# Substitutions at the interface of a nanobody and a putative redox protein

The surface covered by this nanobody (VHH) combined a helical face, bearing both greasy and polar side chains, with a loop near the target's C terminus. The target was a putative redox protein and regulator of disulfide bond formation from Gammaproteobacteria, possibly just one domain of it. Every structure and effect on binding described here is a computed estimate, not a measurement.

Target sequence: MSKDNANYDLDARNLRCPLPLLKTKMMLSSMKDREILKVVATDSGSYRDIPAFIKSSVHNLISVIFYEDTHEYEFLIEKKDIDNS

Starting nanobody: EVQLVESGGGLVQAGESLRLSCAASGSDDIILVMGWYRQPPGKQREGVAAINKLGRATYAESVKGRFAISKANAKNTVYLQMNSLRPEDTAVYYCKVDMLFGDYWGQGTQVTVSS

Folding the sequences together gives this model.
Amino acid sequence: MSKDNANYDLDARNLRCPLPLLKTKMMLSSMKDREILKVVATDSGSYRDIPAFIKSSVHNLISVIFYEDTHEYEFLIEKKDIDNS
Amino acid sequence: EVQLVESGGGLVQAGESLRLSCAASGSDDIILVMGWYRQPPGKQREGVAAINKLGRATYAESVKGRFAISKANAKNTVYLQMNSLRPEDTAVYYCKVDMLFGDYWGQGTQVTVSS
């Protein structure tokens, strides 16, 4: 399906809030700078919660896509180390 | 209820060292990342150093080679050894602990480096 160059995939489909967010936090906490995480969730709360978490973090939210036919939310997130410019 | 106890700040001369510590207590939650941020006078808070569960440390470019972060897992405590301090390191330093179910900030400790 996806042709993204994600380093890691997190399948959070059929998980209820707050589990998709919690698993995203766990993955990001162990990843290295500039690595890409793809998260797929079906819970509509994740559409609010994951972007909000990334916005309050140093990480970069590359994209958010909603697939209407499958009711899936796809997040591409870049891990950023603490101030690595 | 989570409590963060920070210590180690103070007034020092340029070139001297300080060691900050921050102990987290009051929760059974999983600690994912422990770190330090600072807010220089009149500026926004910026990241300084962080250490994850695996012990991997990351540093702001401005402090690499001078500061060292470490942790004592048995005490849920993170340390920041600050060597070769400069006047531009003057700031309020905040401990931050990212847990699975919540993120927490310390109250901050002042570090002042005079020339």

Residues are numbered sequentially along each chain, not by an antibody scheme. In the starting model, the binder's CDR1 and CDR3 lay against target Leu22, Lys25, Met26 and Ser29. CDR2 reached target Ser29, Lys32, Asp81 and Ile82, the last also touched by framework Tyr37. Each mutant was made from, and compared with, the best design so far, called the baseline.

## Mutant 1

T58D + D98E + L100V ranked far worse than the starting design. Binder Thr58 had rested on target Asp81, and Leu100 on target Leu22 and Met26, while Asp98 had no steady partner. The mutant could not be placed reliably, so no contact explained the loss.

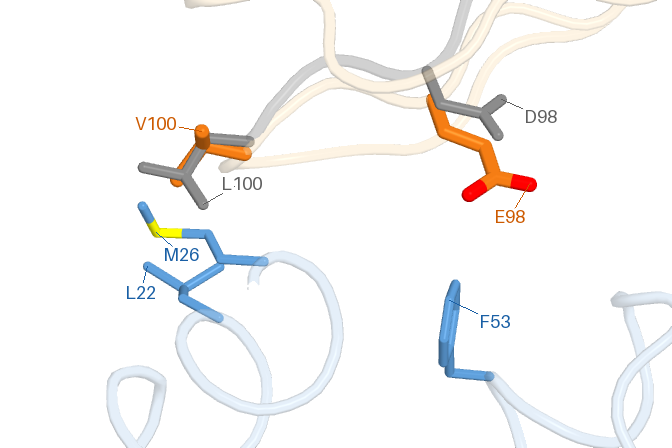
L100V and D98E near target Leu22, Met26 and Phe53, with old side chains gray, new ones orange and target residues blue. Only one of the repeated predictions is pictured each time, with dashes for its possible hydrogen bonds; a bond that most other predictions lack is treated as absent in the text.

## Mutant 2

L32I + K53Y was computed to be highly favorable and became the baseline. In CDR1, Ile32 kept the leucine's contacts with target Lys25 and Met26. In CDR2, Tyr53 lay against target Met26, where the lysine had found no steady partner. Aromatic rings pair well with methionine, which may have helped, although neither substitution was tested alone. Binder Ile30 also gained target Leu22, and Asn52 added a hydrogen bond to target Ser29, while Arg56, Thr58 and Leu100 lost some packing.

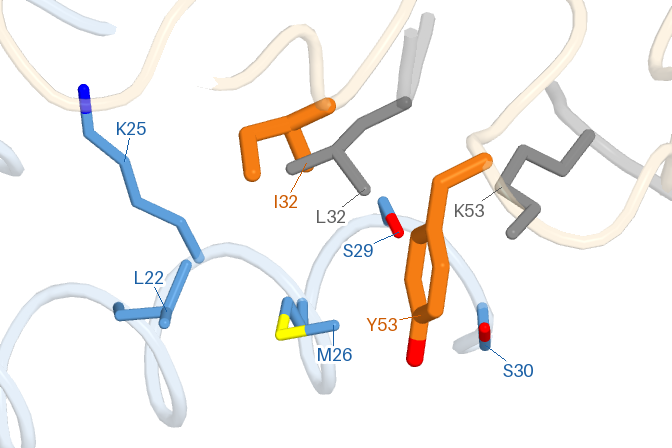
L32I and K53Y beside target Lys25, Met26 and Ser29.

## Mutant 3

I30M + Y53I + L54F scored far below the baseline. Binder Ile30 and Tyr53 had covered target Leu22 and Met26, whereas Leu54 only grazed target Ser30. All the replacements were hydrophobic, so shape may have mattered, but no dependable pose emerged to show how.

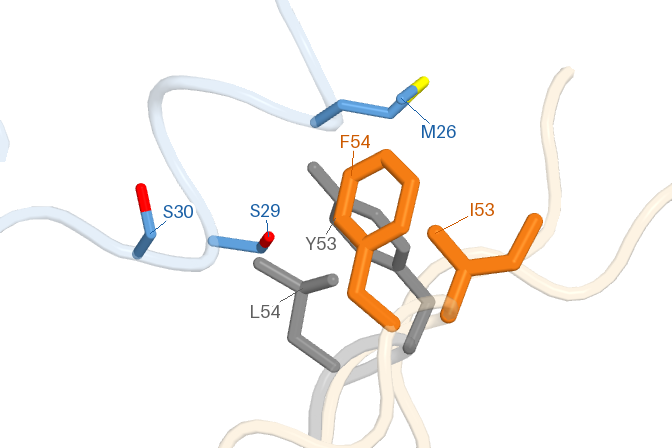
Y53I and L54F near target Met26, Ser29 and Ser30.

## Mutant 4

I32L + Y53I + A57K underperformed badly in silico. Binder Ala57 had no steady target contact, but the other substitutions altered both side chains lying on target Met26. Disturbing that patch was a plausible cause, though the mutant's placement was too uncertain to tell.

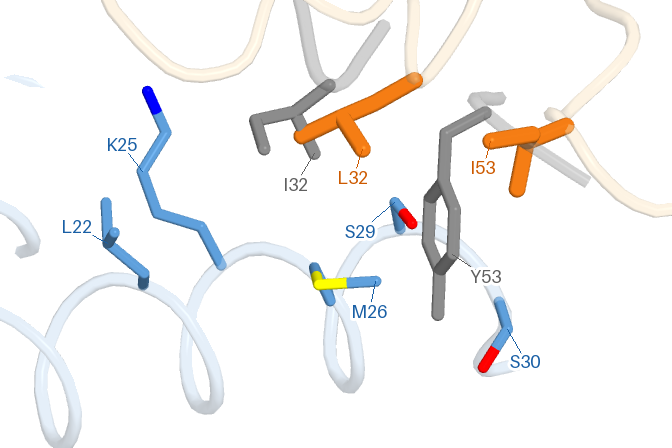
I32L and Y53I around target Lys25 and Met26.

## Mutant 5

V33F + Y53T + F101L was expected to reduce affinity sharply. It enlarged binder Val33, which had sat against target Ser29, and removed the aromatic rings facing target Met26 and Pro18. Without a reliable model of the complex, crowding could not be distinguished from lost packing.

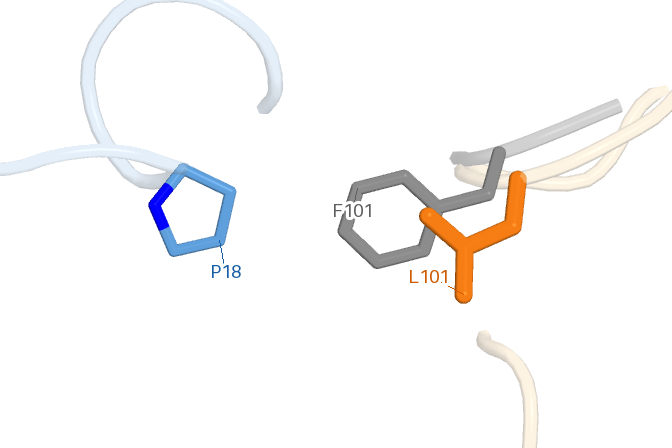
F101L beside target Pro18, overlaid on the baseline's pose.

## Mutant 6

The combination I30V + Y53Q + L100I ranked far worse. Valine shortened the binder side chain on target Leu22, and glutamine replaced the ring on target Met26. Isoleucine reshaped CDR3 Leu100, which had nestled against target Pro18, Leu21 and Leu22. No trustworthy pose was found.

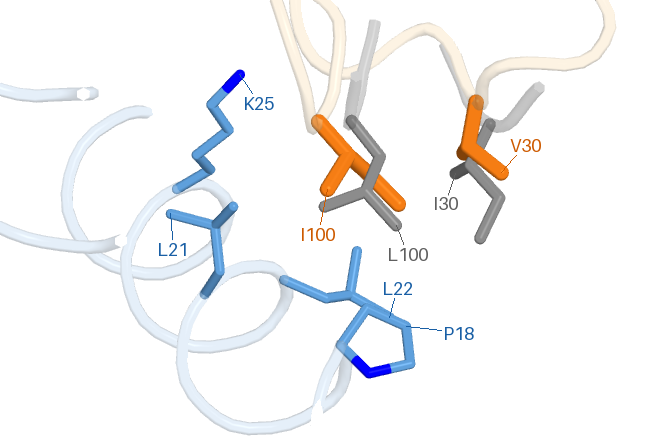
L100I and I30V near target Pro18, Leu21 and Leu22.

## Mutant 7

V33I + Y53N + L54P was computed to be strongly unfavorable. These binder positions had faced target Ser29, Met26 and Ser30, respectively. Asparagine offers less nonpolar surface than tyrosine, and proline restricts a loop's backbone, but the mutant's position remained unresolved and the cause unknown.

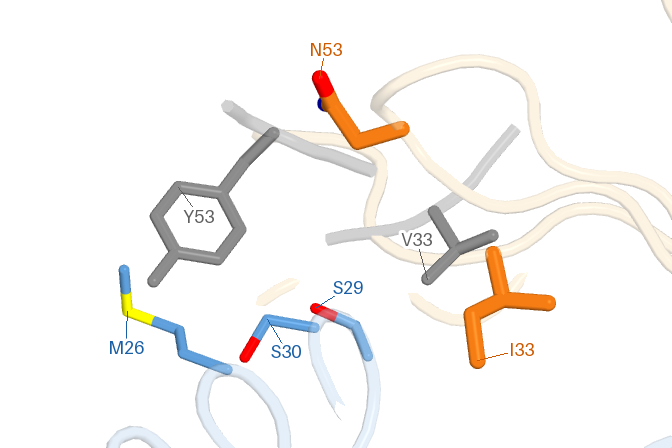
V33I and Y53N beside target Met26, Ser29 and Ser30.

## Mutant 8

T58D + D98E + F101W outperformed the baseline in silico and replaced it. In CDR3, Phe101 had contacted only target Pro18, whereas the larger Trp101 spread across target Cys17, Pro18, Leu21 and Asp49. Glu98, longer than the aspartate, formed a salt bridge with target Lys25. In CDR2, Asp58 brought a like charge close to target Asp81, a possible cost.

T58D and D98E had also appeared in mutant 1, with a different partner and baseline. Their effect might therefore depend on context, and the tryptophan could not be given sole credit.

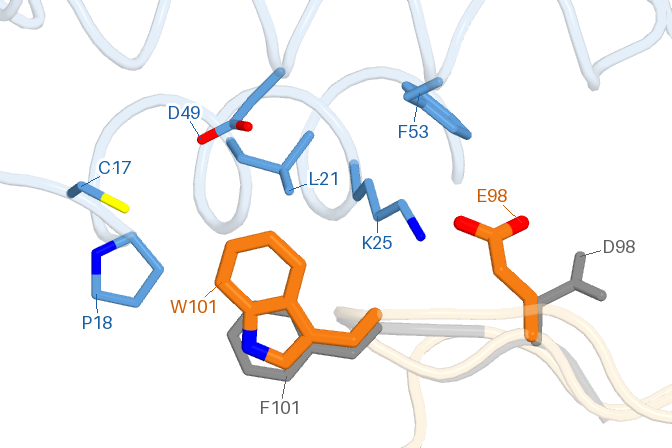
F101W and D98E among target Cys17, Pro18, Leu21, Lys25 and Asp49.

## Mutant 9

Y53I + D58S scored well below the new baseline. Binder Ile53 hardly reached target Met26, and Ile32 lost its hold on that residue too. Ser58 removed the like charge beside target Asp81 but only brushed it. The uncovered methionine seemed the likelier cause, consistent with the earlier replacements of Tyr53.

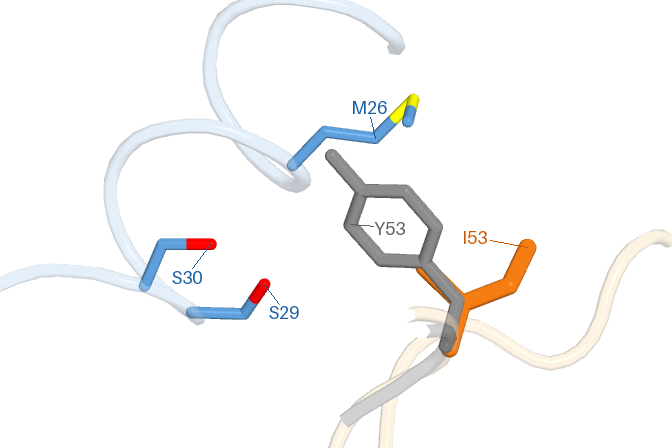
Y53I near target Met26, Ser29 and Ser30.

## Mutant 10

A large drop in affinity was expected for I32L + N52L + R56T. Binder Asn52 had hydrogen-bonded to target Ser29 and Ser30, and Arg56 to the backbone of Ser30. Leucine's side chain cannot make such bonds, and threonine has little reach. The packing of Ile32 on target Lys25 and Met26 was also at stake, and no credible pose separated these effects.

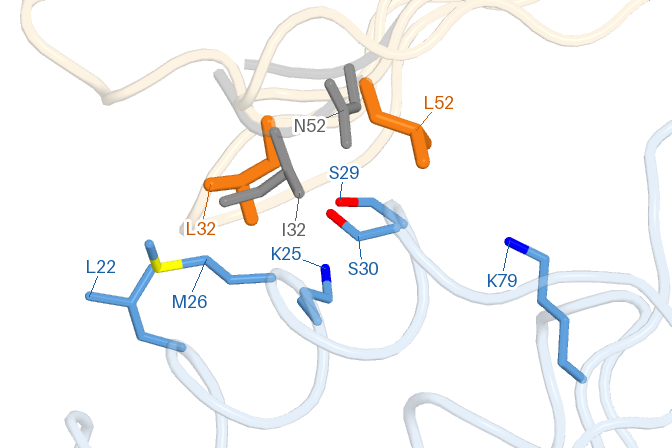
I32L and N52L near target Lys25, Met26, Ser29 and Ser30, overlaid on the baseline's pose.

## Mutant 11

R56K + D58A + L100I ranked worse than the baseline. Binder Lys56 preserved the bond to the target's Ser30 backbone, and Ala58 made no steady contact. Ile100 kept target Leu22 and the backbone bond to Lys25 but let go of Pro18 and Leu21. Binder Ile32 replaced Ile30 on target Leu22, and Glu98 lost its salt bridge. Thinner hydrophobic coverage may have contributed.

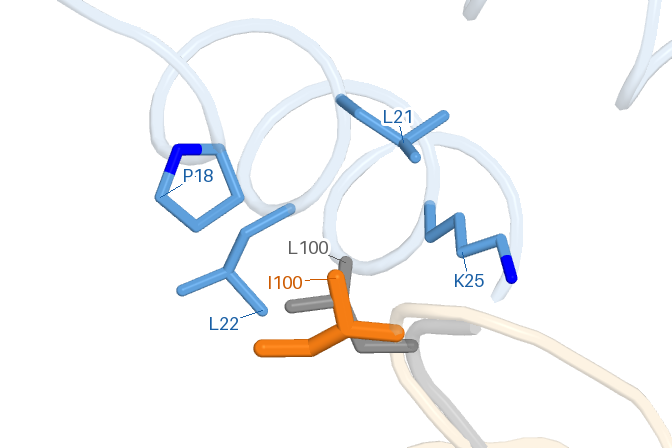
L100I beside target Pro18, Leu21, Leu22 and Lys25.

## Mutant 12

I30N + N52Y underperformed by a wide margin in silico. It put a polar group where binder Ile30 had met target Leu22, and a bulky ring where Asn52 had bonded to target Ser29 and Ser30. Either mismatch could have been responsible, as the mutant had no well-defined placement.

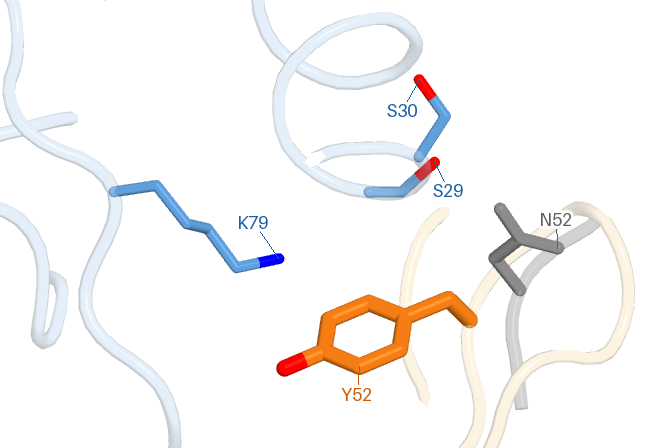
N52Y near target Ser29, Ser30 and Lys79.

## Mutant 13

I32N + L100D + G102E was computed to be very unfavorable. Binder Gly102 had no steady contact, but Ile32 and Leu100 had covered the nonpolar surface around target Leu21, Leu22 and Met26. Burying an amide or carboxylate there would probably be costly, though no reliable pose was available to confirm this.

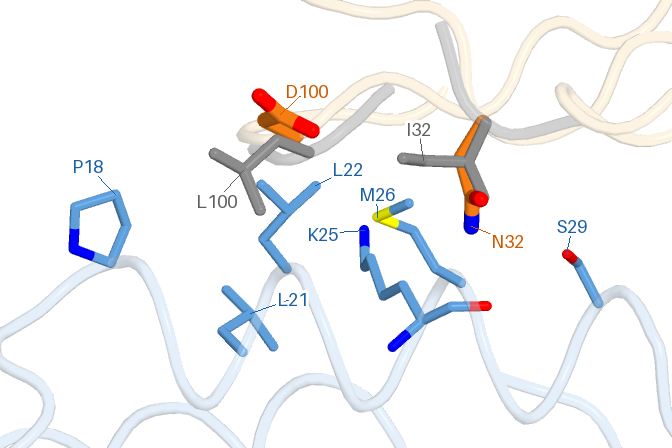
L100D and I32N near target Leu21, Leu22, Lys25 and Met26, overlaid on the baseline's pose.

## Mutant 14

Y53R + Y59S + L100T scored far below the baseline. Binder Arg53 still lay on target Met26, so merely touching it was evidently not enough. Thr100 kept target Pro18 and Leu22 but lost Leu21, while Ser59, like the tyrosine, only skimmed the C-terminal loop. Binder Asn52 lost hydrogen bonds to target Ser29 and Ser30, and Glu98 lost its salt bridge. New contacts with target Leu22, Phe53 and Ile82 apparently did not compensate.

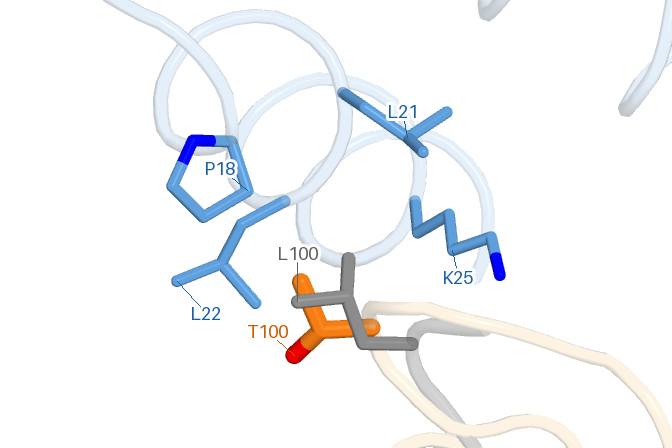
L100T beside target Pro18, Leu21, Leu22 and Lys25.

## Mutant 15

A57P + Y59D + L100V was expected to enhance affinity and became the baseline. Binder Val100 gave up target Pro18 but retained Leu21, Leu22 and the backbone bond to Lys25. Pro57 made no steady contact, and Asp59 only grazed target Ile82. Between them, however, Asp58 now packed on that isoleucine and hydrogen-bonded to its backbone, perhaps because proline had stiffened CDR2. Binder Ile32 gained target Leu22.

The Glu98 salt bridge disappeared, suggesting that it was dispensable. All three substitutions of mutant 1 were now present, showing how much the surrounding sequence mattered.

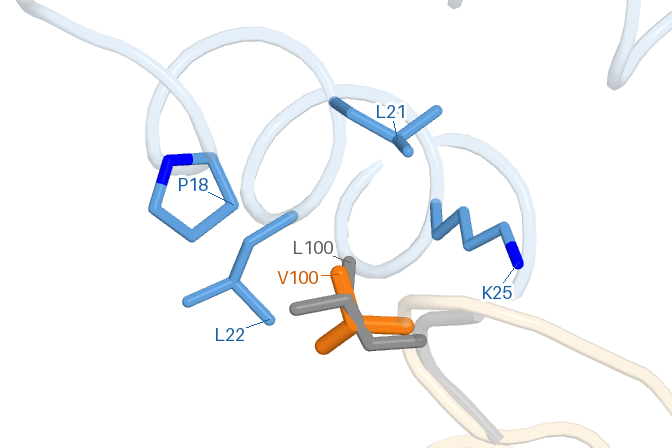
L100V beside target Pro18, Leu21, Leu22 and Lys25.

## Mutant 16

D58W + D59L ranked worse. Binder Trp58 hydrogen-bonded to target Asp81 and spread over Asp81, Ile82 and Asp83, but lacked the aspartate's bond to the Ile82 backbone. Leu59 made no steady contact. Framework Tyr37 and Gly47 lost target Ser85, and Glu61 lost its bond to target Asp83. The bulky ring may have displaced the target's tail from the framework.

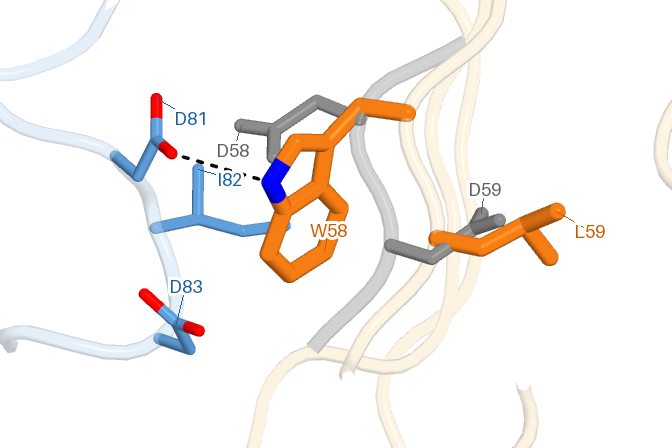
D58W and D59L near target Asp81, Ile82 and Asp83.

## Mutant 17

R56Y + E98Y + G102N was computed to be markedly unfavorable. Binder Arg56 had bonded to the target's Ser30 backbone, while Glu98 and Gly102 had only glancing contact with target Lys25. A lost bond or a crowded CDR3 were possible causes, but the pose was too uncertain to decide.

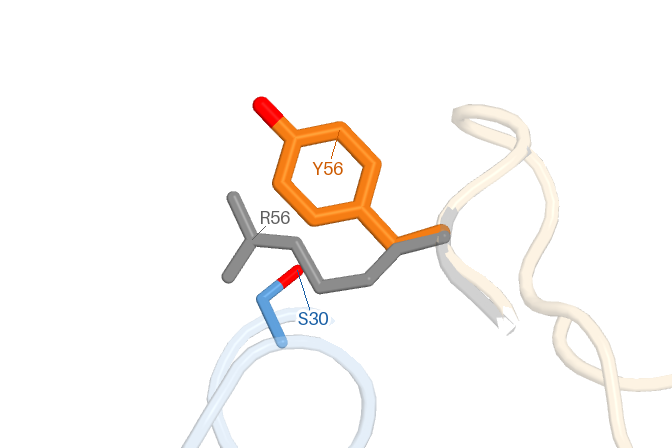
R56Y beside target Ser30, overlaid on the baseline's pose.

## Mutant 18

Although conservative, I32L + E98D scored far below the baseline. Binder Leu32 touched target Leu22 and Lys25, as isoleucine had. Asp98 lost the faint contacts with target Lys25 and Phe53, and Val100 slipped off target Leu21. These small shifts did not readily explain so large a drop.

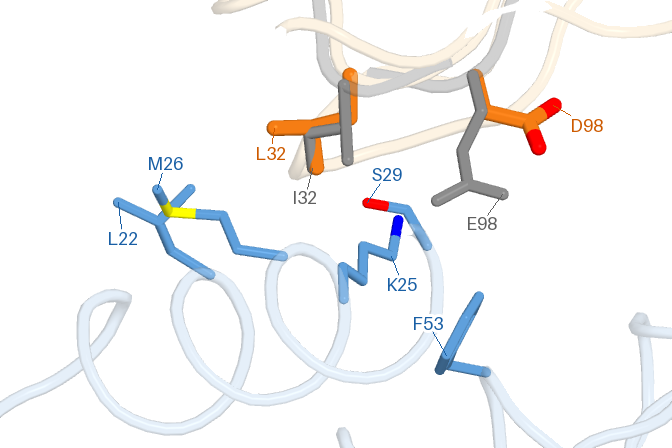
I32L and E98D near target Leu22, Lys25 and Phe53.

## Mutant 19

A50Q + N52Y + D58L underperformed heavily in silico. Glutamine enlarged binder Ala50 at the edge of target Ile82. The other substitutions replaced the side chains of Asn52, bonded to target Ser29 and Ser30, and Asp58, bonded to the target's Ile82 backbone. No dependable pose was obtained, as with every replacement of Asn52.

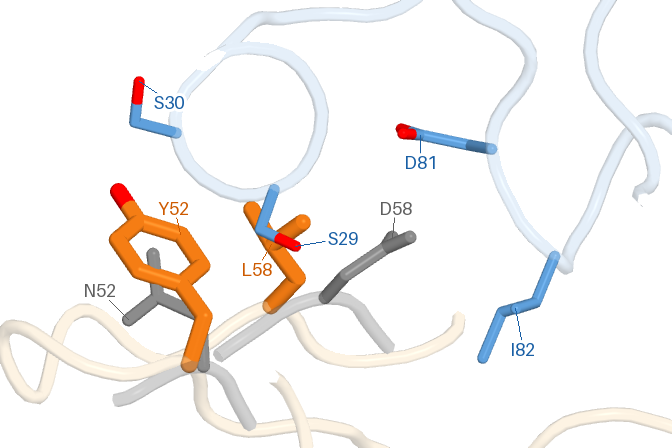
N52Y and D58L near target Ser29, Ser30, Asp81 and Ile82.

## The final design

Mutant 15 was the best design overall, carrying L32I + K53Y + A57P + T58D + Y59D + D98E + L100V + F101W. It ranked far better than the start, and its interface was predicted with confidence.

Final nanobody: EVQLVESGGGLVQAGESLRLSCAASGSDDIIIVMGWYRQPPGKQREGVAAINYLGRPDDAESVKGRFAISKANAKNTVYLQMNSLRPEDTAVYYCKVEMVWGDYWGQGTQVTVSS

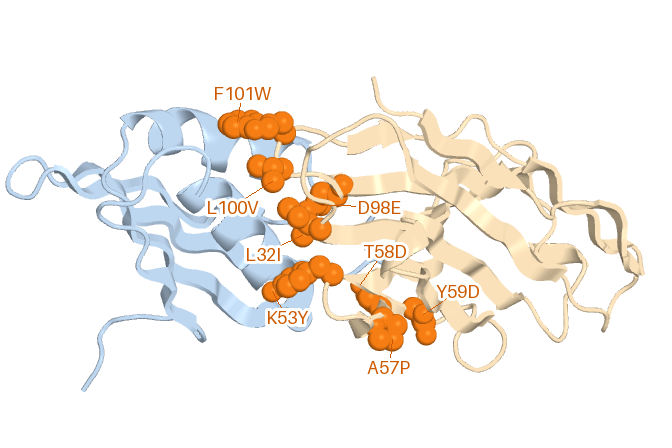
The final complex, with the target pale blue, the binder pale orange and side chains that differ from the start as orange spheres.

## What the predictions favored

Because substitutions were always made in groups, these preferences are inferences. Chiefly, the predictions favored nonpolar cover for the target's helical face: binder Ile30 and Ile32 on Leu22, Val100 on Leu21 and Leu22, an aromatic Tyr53 on Met26, and a broad Trp101 over Cys17, Pro18, Leu21 and Asp49.

Hydrogen bonds completed the modelled interface. The backbone of binder Met99 and Val100 engaged target Lys25, a compact Asn52 met target Ser29 and Ser30, and a long, basic residue at 56 reached the Ser30 backbone. Binder Asp58 and framework Tyr37, Gly47 and Glu61 held the target's tail from Ile82 to Ser85, despite nearby like charges.

The changes to avoid were those found in lower-ranking mutants: replacing binder Asn52 or Tyr53, returning to leucine at 32, putting polar side chains at 30, 32 or 100, and adding hydrophobic bulk at 58.